A nanobody against programmed cell death protein 6

A tryptophan on a loop of programmed cell death protein 6 marked one edge of the site, with the starting nanobody's CDR1 and framework gathered around it. The rest of the site lay mostly along helices. Every structure and binding effect described here was computed, and none was measured.

Target sequence: MAAGYHHRPNGGAGAALPDPSFLWNVFQRVDKDRSGIISDNELQQALSNGTWTPFNPATVRSILGMFDRENKGGVNFNEFTGVWKYITDWQNVFRTYDRDNSGMIDKNELKQALTGFGYRLSDQFYDILIRKFDRQGRGQVAFDDFIQCCVVLQRLTDVFRRYDTDQDGWIQVSYEQYLSMVFSIV

Starting nanobody, numbered sequentially along its chain: QVQLAETGGGLVQPGGARTLSCAASESIANFLFMGWYRQAPGKPRELVAEISSSGSTTYGDSLKGRFTISRDNAANTVNLQMNNLAPEDTALYYCNALAYSARRTGEYWGQGTQVTVSS

Co-folded model of the target and the binder:
Amino acid sequence: MAAGYHHRPNGGAGAALPDPSFLWNVFQRVDKDRSGIISDNELQQALSNGTWTPFNPATVRSILGMFDRENKGGVNFNEFTGVWKYITDWQNVFRTYDRDNSGMIDKNELKQALTGFGYRLSDQFYDILIRKFDRQGRGQVAFDDFIQCCVVLQRLTDVFRRYDTDQDGWIQVSYEQYLSMVFSIV
Amino acid sequence: QVQLAETGGGLVQPGGARTLSCAASESIANFLFMGWYRQAPGKPRELVAEISSSGSTTYGDSLKGRFTISRDNAANTVNLQMNNLAPEDTALYYCNALAYSARRTGEYWGQGTQVTVSS
Repeated sequence: MAAGYHHRPNGGAGAALPDPSFLWNVFQRVDKDRSGIISDNELQQALSNGTWTPFNPATVRSILGMFDRENKGGVNFNEFTGVWKYITDWQNVFRTYDRDNSGMIDKNELKQALTGFGYRLSDQFYDILIRKFDRQGRGQVAFDDFIQCCVVLQRLTDVFRRYDTDQDGWIQVSYEQYLSMVFSIV
Repeated sequence: QVQLAETGGGLVQPGGARTLSCAASESIANFLFMGWYRQAPGKPRELVAEISSSGSTTYGDSLKGRFTISRDNAANTVNLQMNNLAPEDTALYYCNALAYSARRTGEYWGQGTQVTVSS
């Protein structure tokens, strides 16, 4: 009867923030127009997936949305320190599963990661995840696509939990409730 | 520790050209930014050029399009092409790299290479 879902891994046990002057140096380099606000494009340029390609723009928007508390189209320095910690914590997680240091994780590594987060999903479902999130078409996911996979899965799980009041992994919803669930994510 | 090694400095005549090269002790794919700063005698260090991991470039305001930064992945170097050099370009040129990855976080500097433009 178990649902096979779990609370996301949190970044609460992650690395300490470095010296504020270091983070300020990074912020200033990214904030090209000196607006005090790092936009989508600026944040994307400040992130690396290790593959010589631009960071996944959906992931950039997801991260920005998490930290842009005033919905101002970007993050200020204080919010940026949160972004830096969030990314660093995910880098540490990804490194645990990217055992050959290729910058990519395969289906088995993804399964190990999500199982470690508490998800209980079928092997066939991992084929779906790879197909959905592997932007590079190699049967594997890079760091930025891995984050996006985890973010989307967490959002779907949170919405499901609102309706799974007895926590048995099953919900019964009307058509309109289903549409409401989908539109709360998209 | 990341080690950065600059080459290409030396004496050059006004109007001349020079290419500086910065080699890193690990793959330059691991750096968020790499670039060049310079410090003339009695002046603060200033940005010359930087290049991001995605290839986006930024140049210092005073360079007037005379300098070009590029990345050579095969040689594992970041290069600064300097054209139409003038005496005011005389400075110690430093390679800089900013690592922001799961393996390494920090800012690194080379020892510097002197470029001297003599009249």

The first variant, E50D, shortened a CDR2 glutamate that formed salt bridges with the target's Arg29 and Lys32. It was predicted to come out level with the starting design and was not kept. Aspartate hardly reached Arg29, so the salt bridges seemed dispensable.

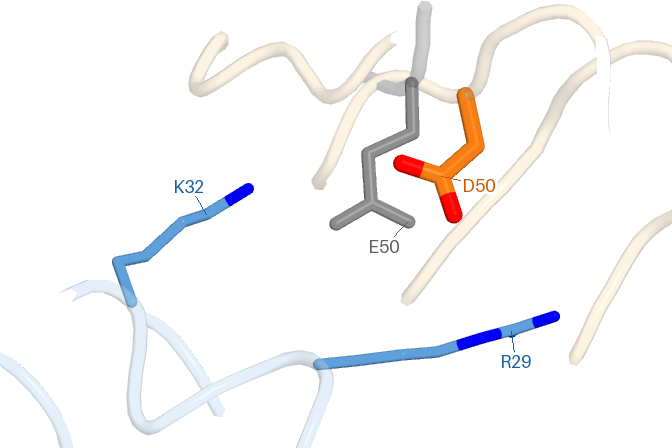
E50D near the target's Arg29 and Lys32, with the old side chain gray, the new one orange and target residues blue. These views use one predicted model apiece and draw its polar contacts as dashes; only those that persist from model to model count as bonds in the text.

T58S removed a methyl group from the CDR2 threonine that hydrogen-bonded to the target's Lys32. Carrying it, the nanobody was probably no different a binder, and the starting design stayed. Serine only grazed Lys32, suggesting that this bond contributed little.

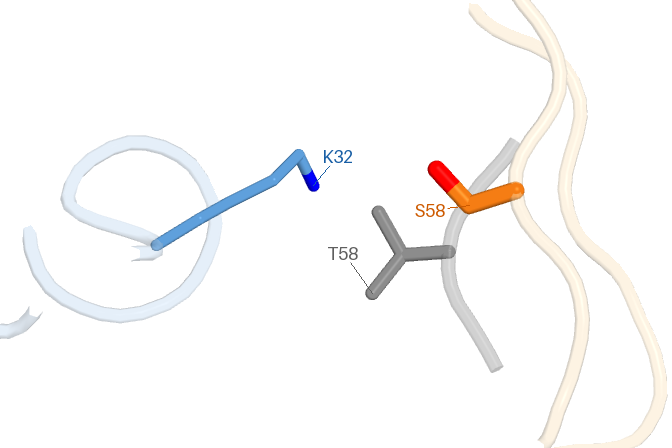
T58S beside the target's Lys32.

Y100F took the hydroxyl off a CDR3 tyrosine that lay against the target's Trp84 and Ile87 and hydrogen-bonded to the Trp84 backbone. Taken on its own, it appeared binding-neutral in the prediction and was set aside. The pose shifted, and phenylalanine also reached the target's Ala46, Leu47 and Phe80. New nonpolar contact may have offset the lost bond.

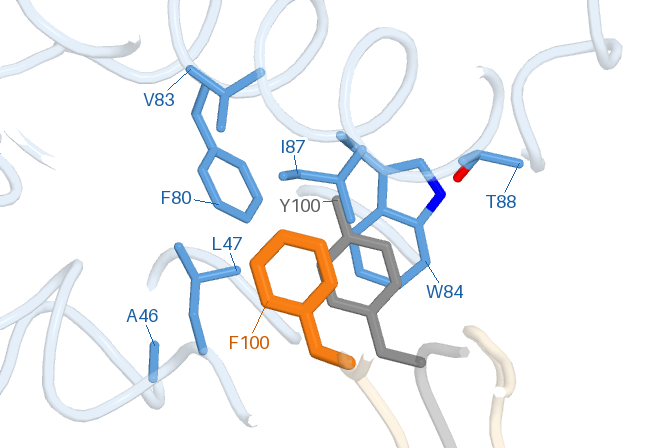
Y100F among the target's Ala46, Leu47, Phe80, Trp84 and Ile87.

L98H replaced the CDR3 leucine resting on the target's Phe22, Val26 and Arg29. Following this substitution, the nanobody was predicted to bind far more weakly, and it was dropped. The complex could not be modelled reliably, but a polar ring plausibly fitted badly against this largely hydrophobic helical surface.

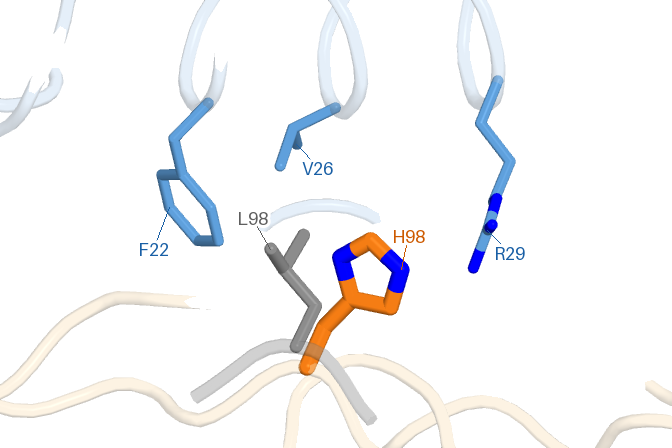
L98H with the target's Phe22, Val26 and Arg29.

L32A trimmed a CDR1 leucine that touched the target's Ala46 and Leu47. The variant was expected to come out ahead and became the best design so far. Alanine kept the Ala46 contact, while the binder's Tyr100 gained Leu47 and a backbone hydrogen bond with the target's Ser48. The binder's Ala29 also met the target's Thr51. Less bulk probably let both loops settle closer.

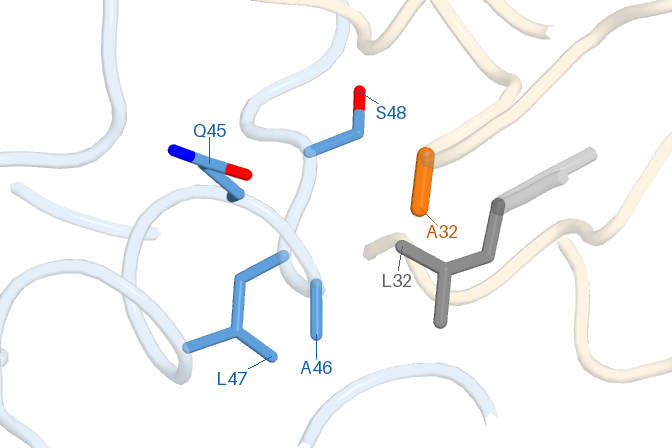
L32A beside the target's Ala46, Leu47 and Ser48.

The next variant combined S27T, at a CDR1 serine that brushed the target's Trp52, with T105Q, at a CDR3 threonine that now touched the target's Trp84 and hydrogen-bonded to its Gln91. Carrying both, the nanobody probably bound no differently from the best design so far, and neither was kept. The binder's Thr27 stayed peripheral, and its Gln105 bonded to the target's Thr88 instead, perhaps an even trade.

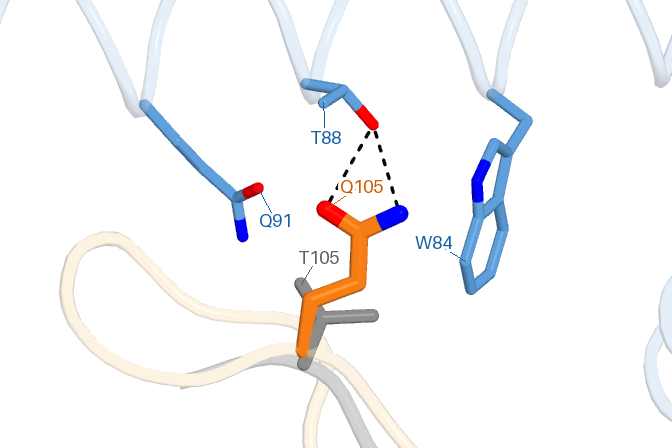
T105Q with the target's Trp84, Thr88 and Gln91.

R103T replaced a CDR3 arginine that only skimmed the target's Arg95 and Asn101. By itself it appeared neutral for predicted binding and was left out. Threonine made similarly faint contacts, so there was probably little to lose.

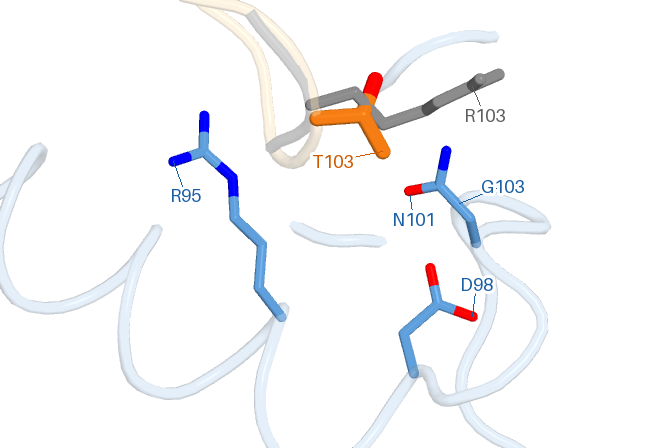
R103T near the target's Arg95, Asp98 and Asn101.

S56D put a charge on a CDR2 serine that by then scarcely touched the target's Gln45. Afterwards the nanobody was modelled to bind about as strongly as before, so serine stayed. Aspartate lay against Gln45, but the binder's Tyr100 lost its bond to the target's Trp84, possibly cancelling any gain.

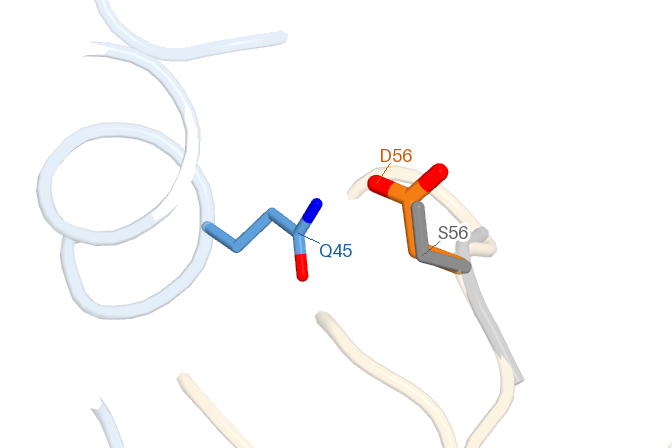
S56D beside the target's Gln45.

Y100L and T105S came together in CDR3. The tyrosine had contacted the target's Leu47, Ser48, Trp84, Ile87 and Gln91, and the threonine its Trp84 and Gln91. The pair was predicted to come out ahead, and both were carried forward. Leucine kept the hydrophobic contacts and the Ser48 backbone bond, serine kept threonine's partners, and the backbone of the binder's Arg104 gained a bond to Gln91. Smaller side chains may have seated the loop better, though neither substitution could be credited alone.

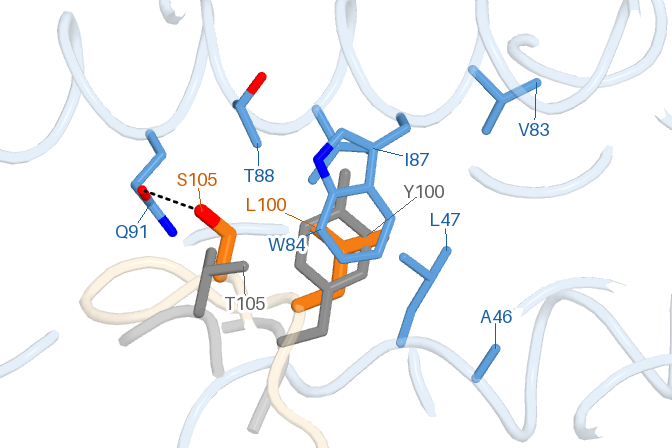
Y100L and T105S with the target's Leu47, Trp84, Ile87 and Gln91.

R103T was then tried on this new background, where the arginine formed a salt bridge with the target's Asp98 and hydrogen bonds to its Arg95 and Asn101. Carrying threonine, the nanobody was probably no different a binder, and arginine was retained. Threonine made no consistent contact, suggesting that those polar interactions were worth less than they looked.

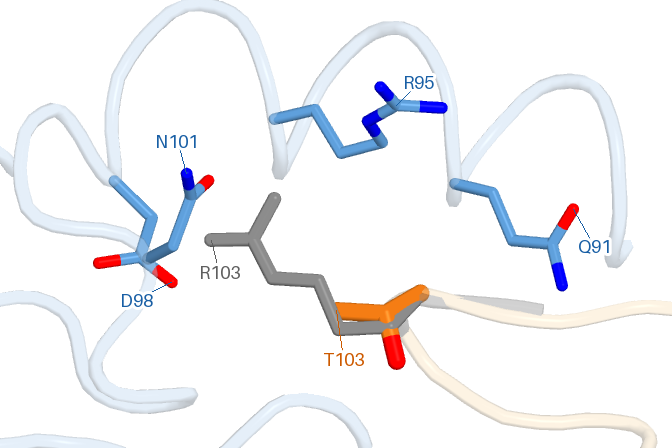
R103T near the target's Arg95, Asp98 and Asn101.

I28K exchanged a CDR1 isoleucine lying on the target's Trp52 for lysine. In isolation, it appeared to disfavor binding in the prediction and was rejected. Lysine found no stable partner, and the binder's Ala29 lost the target's Ser48, Gly50 and Thr51. Although the binder's Asn30 moved onto Trp52, isoleucine had probably anchored the loop better.

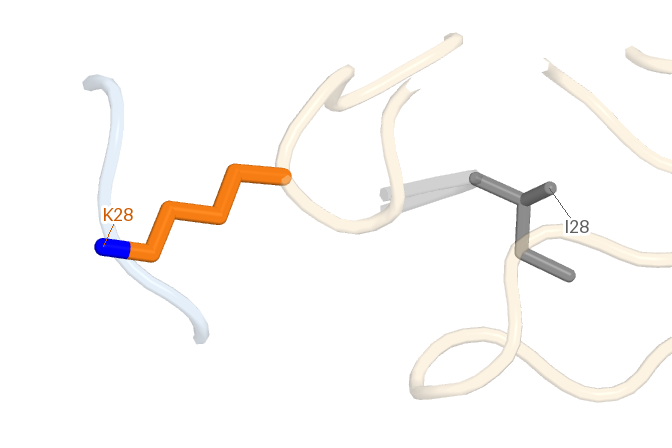
I28K, with the old binder laid onto the new pose and no target residue close enough to draw.

A102Y enlarged a CDR3 alanine that sat against the target's Phe94 and Phe143. Following it, the nanobody was expected to bind about as strongly as before, and alanine stayed. Tyrosine kept both partners, reached the target's Gly50 and hydrogen-bonded to the backbone of its Asn101. The contacts did not explain why this brought no gain.

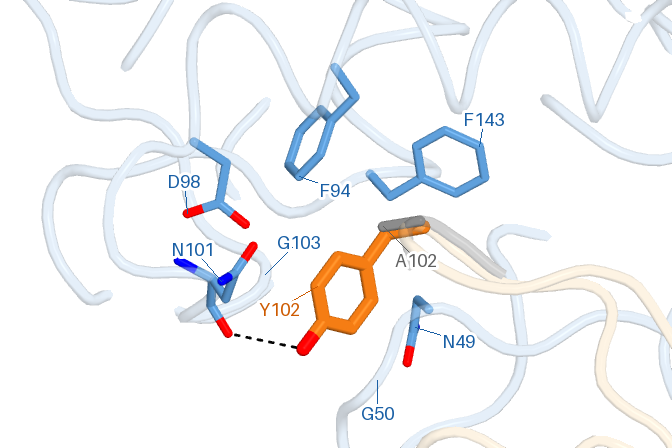
A102Y among the target's Gly50, Phe94, Asn101 and Phe143.

S101G removed the side chain of a CDR3 serine that touched the target's Ser48 and bonded through its backbone to the target's Gln91. The variant was predicted to come out ahead and became the best design so far. The Gln91 bond survived, and the binder's Ala102 gained a backbone hydrogen bond with Ser48. Glycine's small size and flexibility likely let the main chains approach.

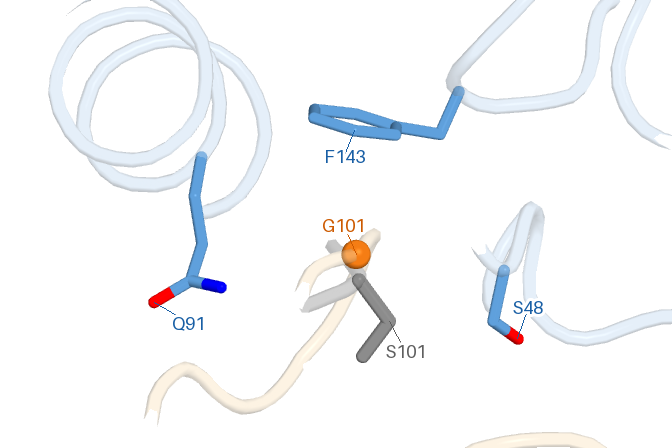
S101G with the target's Ser48, Gln91 and Phe143.

R104L replaced a CDR3 arginine that held the target's Gln91 through its backbone. Carrying leucine, the nanobody probably bound no differently, and the substitution was not adopted. The backbone bond persisted, which may explain why the side chain mattered little.

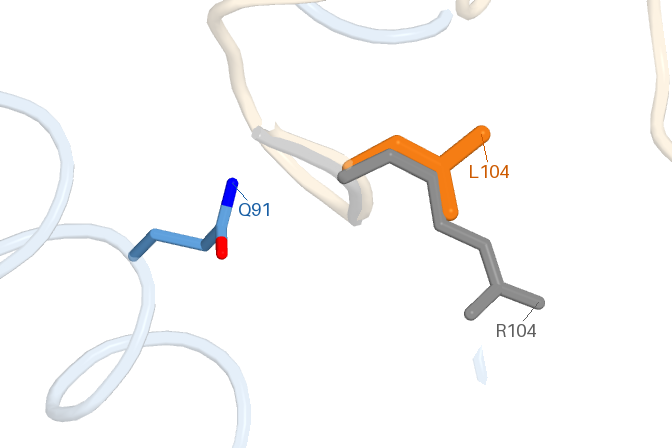
R104L beside the target's Gln91.

A32L and G101Y added bulk at the CDR1 alanine touching the target's Ala46 and the CDR3 glycine bonded to its Gln91. Taken together, they appeared to disfavor predicted binding heavily and were discarded. Leucine still touched Ala46, but the neighbouring Phe33 lost it. Tyrosine lay against the target's Gln91 and Arg95 without the backbone bond. Crowding would fit the earlier gains from shrinking both positions, though each substitution's share was unknown.

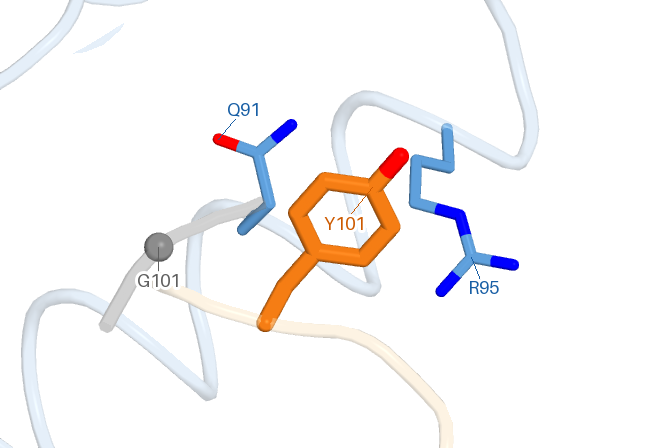
G101Y near the target's Gln91 and Arg95, with the old binder laid onto the new pose.

L100Y and S105I enlarged the CDR3 leucine on the target's Leu47, Trp84 and Ile87 and the serine on its Trp84 and Gln91. Following them, the nanobody was predicted to bind more weakly, and neither was kept. Tyrosine matched leucine's contacts, while isoleucine reached the target's Thr88 but could not hydrogen-bond to Gln91. The binder's Arg104 also lost its Gln91 bond, though Ala102 gained one. Either bulk or lost polarity could have been responsible.

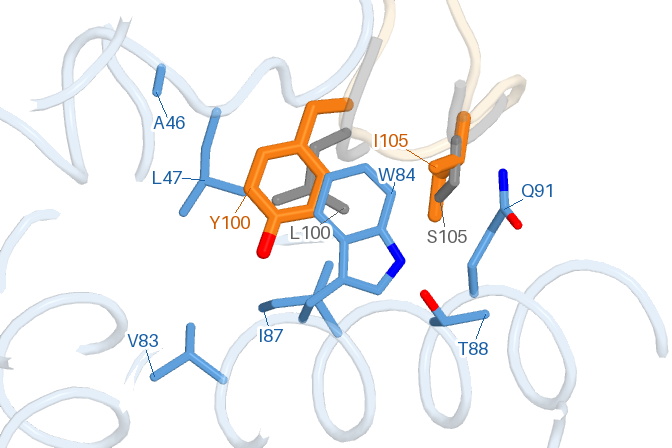
L100Y and S105I with the target's Leu47, Trp84, Ile87, Thr88 and Gln91.

R103D reversed the charge of the CDR3 arginine, then hydrogen-bonded to the target's Arg95 and Asn101. It was expected to come out behind the best design so far and was dropped. Aspartate kept only the backbone bond to Arg95. The binder's Arg104 came close to that like charge, and its Ala102 lost the bond with the target's Ser48. Since threonine had been tolerated here, a disturbed loop seemed a likelier cause than the loss of arginine itself.

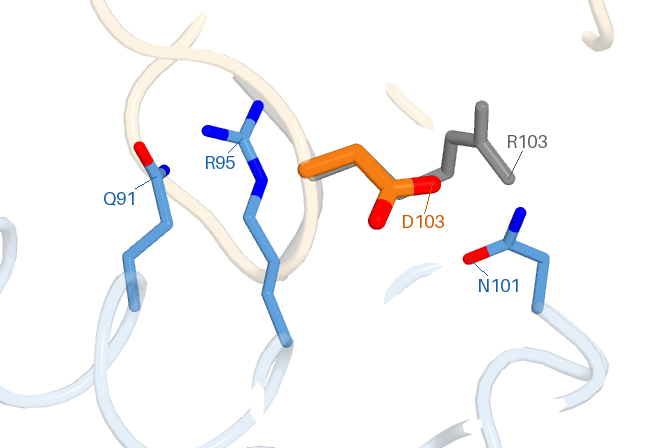
R103D near the target's Gln91, Arg95 and Asn101.

The best design overall carried L32A, Y100L, S101G and T105S. It was predicted to bind far better than the starting nanobody, with a confidently modelled interface.

Final sequence: QVQLAETGGGLVQPGGARTLSCAASESIANFAFMGWYRQAPGKPRELVAEISSSGSTTYGDSLKGRFTISRDNAANTVNLQMNNLAPEDTALYYCNALALGARRSGEYWGQGTQVTVSS

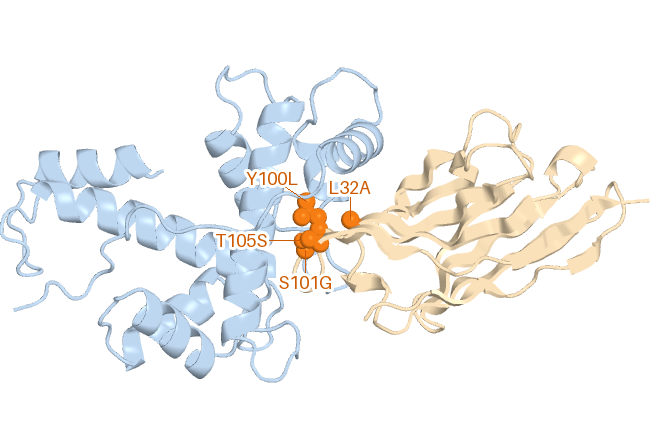
The whole final complex, with the target pale blue, the binder pale orange and side chains that differ from the start as orange spheres.

The predictions favored hydrophobic anchors on the binder: Ile28 on the target's Trp52, Leu98 on its Val26 and Arg29, and Leu100 among its Leu47, Trp84 and Ile87. They also favored small residues at binder positions 32 and 101, which appeared to help CDR3 form backbone bonds with the target's Ser48 alongside those to its Gln91. A small polar residue at binder position 105 suited Gln91, although serine was only tried together with Leu100. Substitutions at binder positions 50, 56, 58, 102 and 104 made little predicted difference. The changes to avoid were histidine at 98, lysine at 28, aspartate at 103, and added bulk at the pairs 32 and 101 or 100 and 105.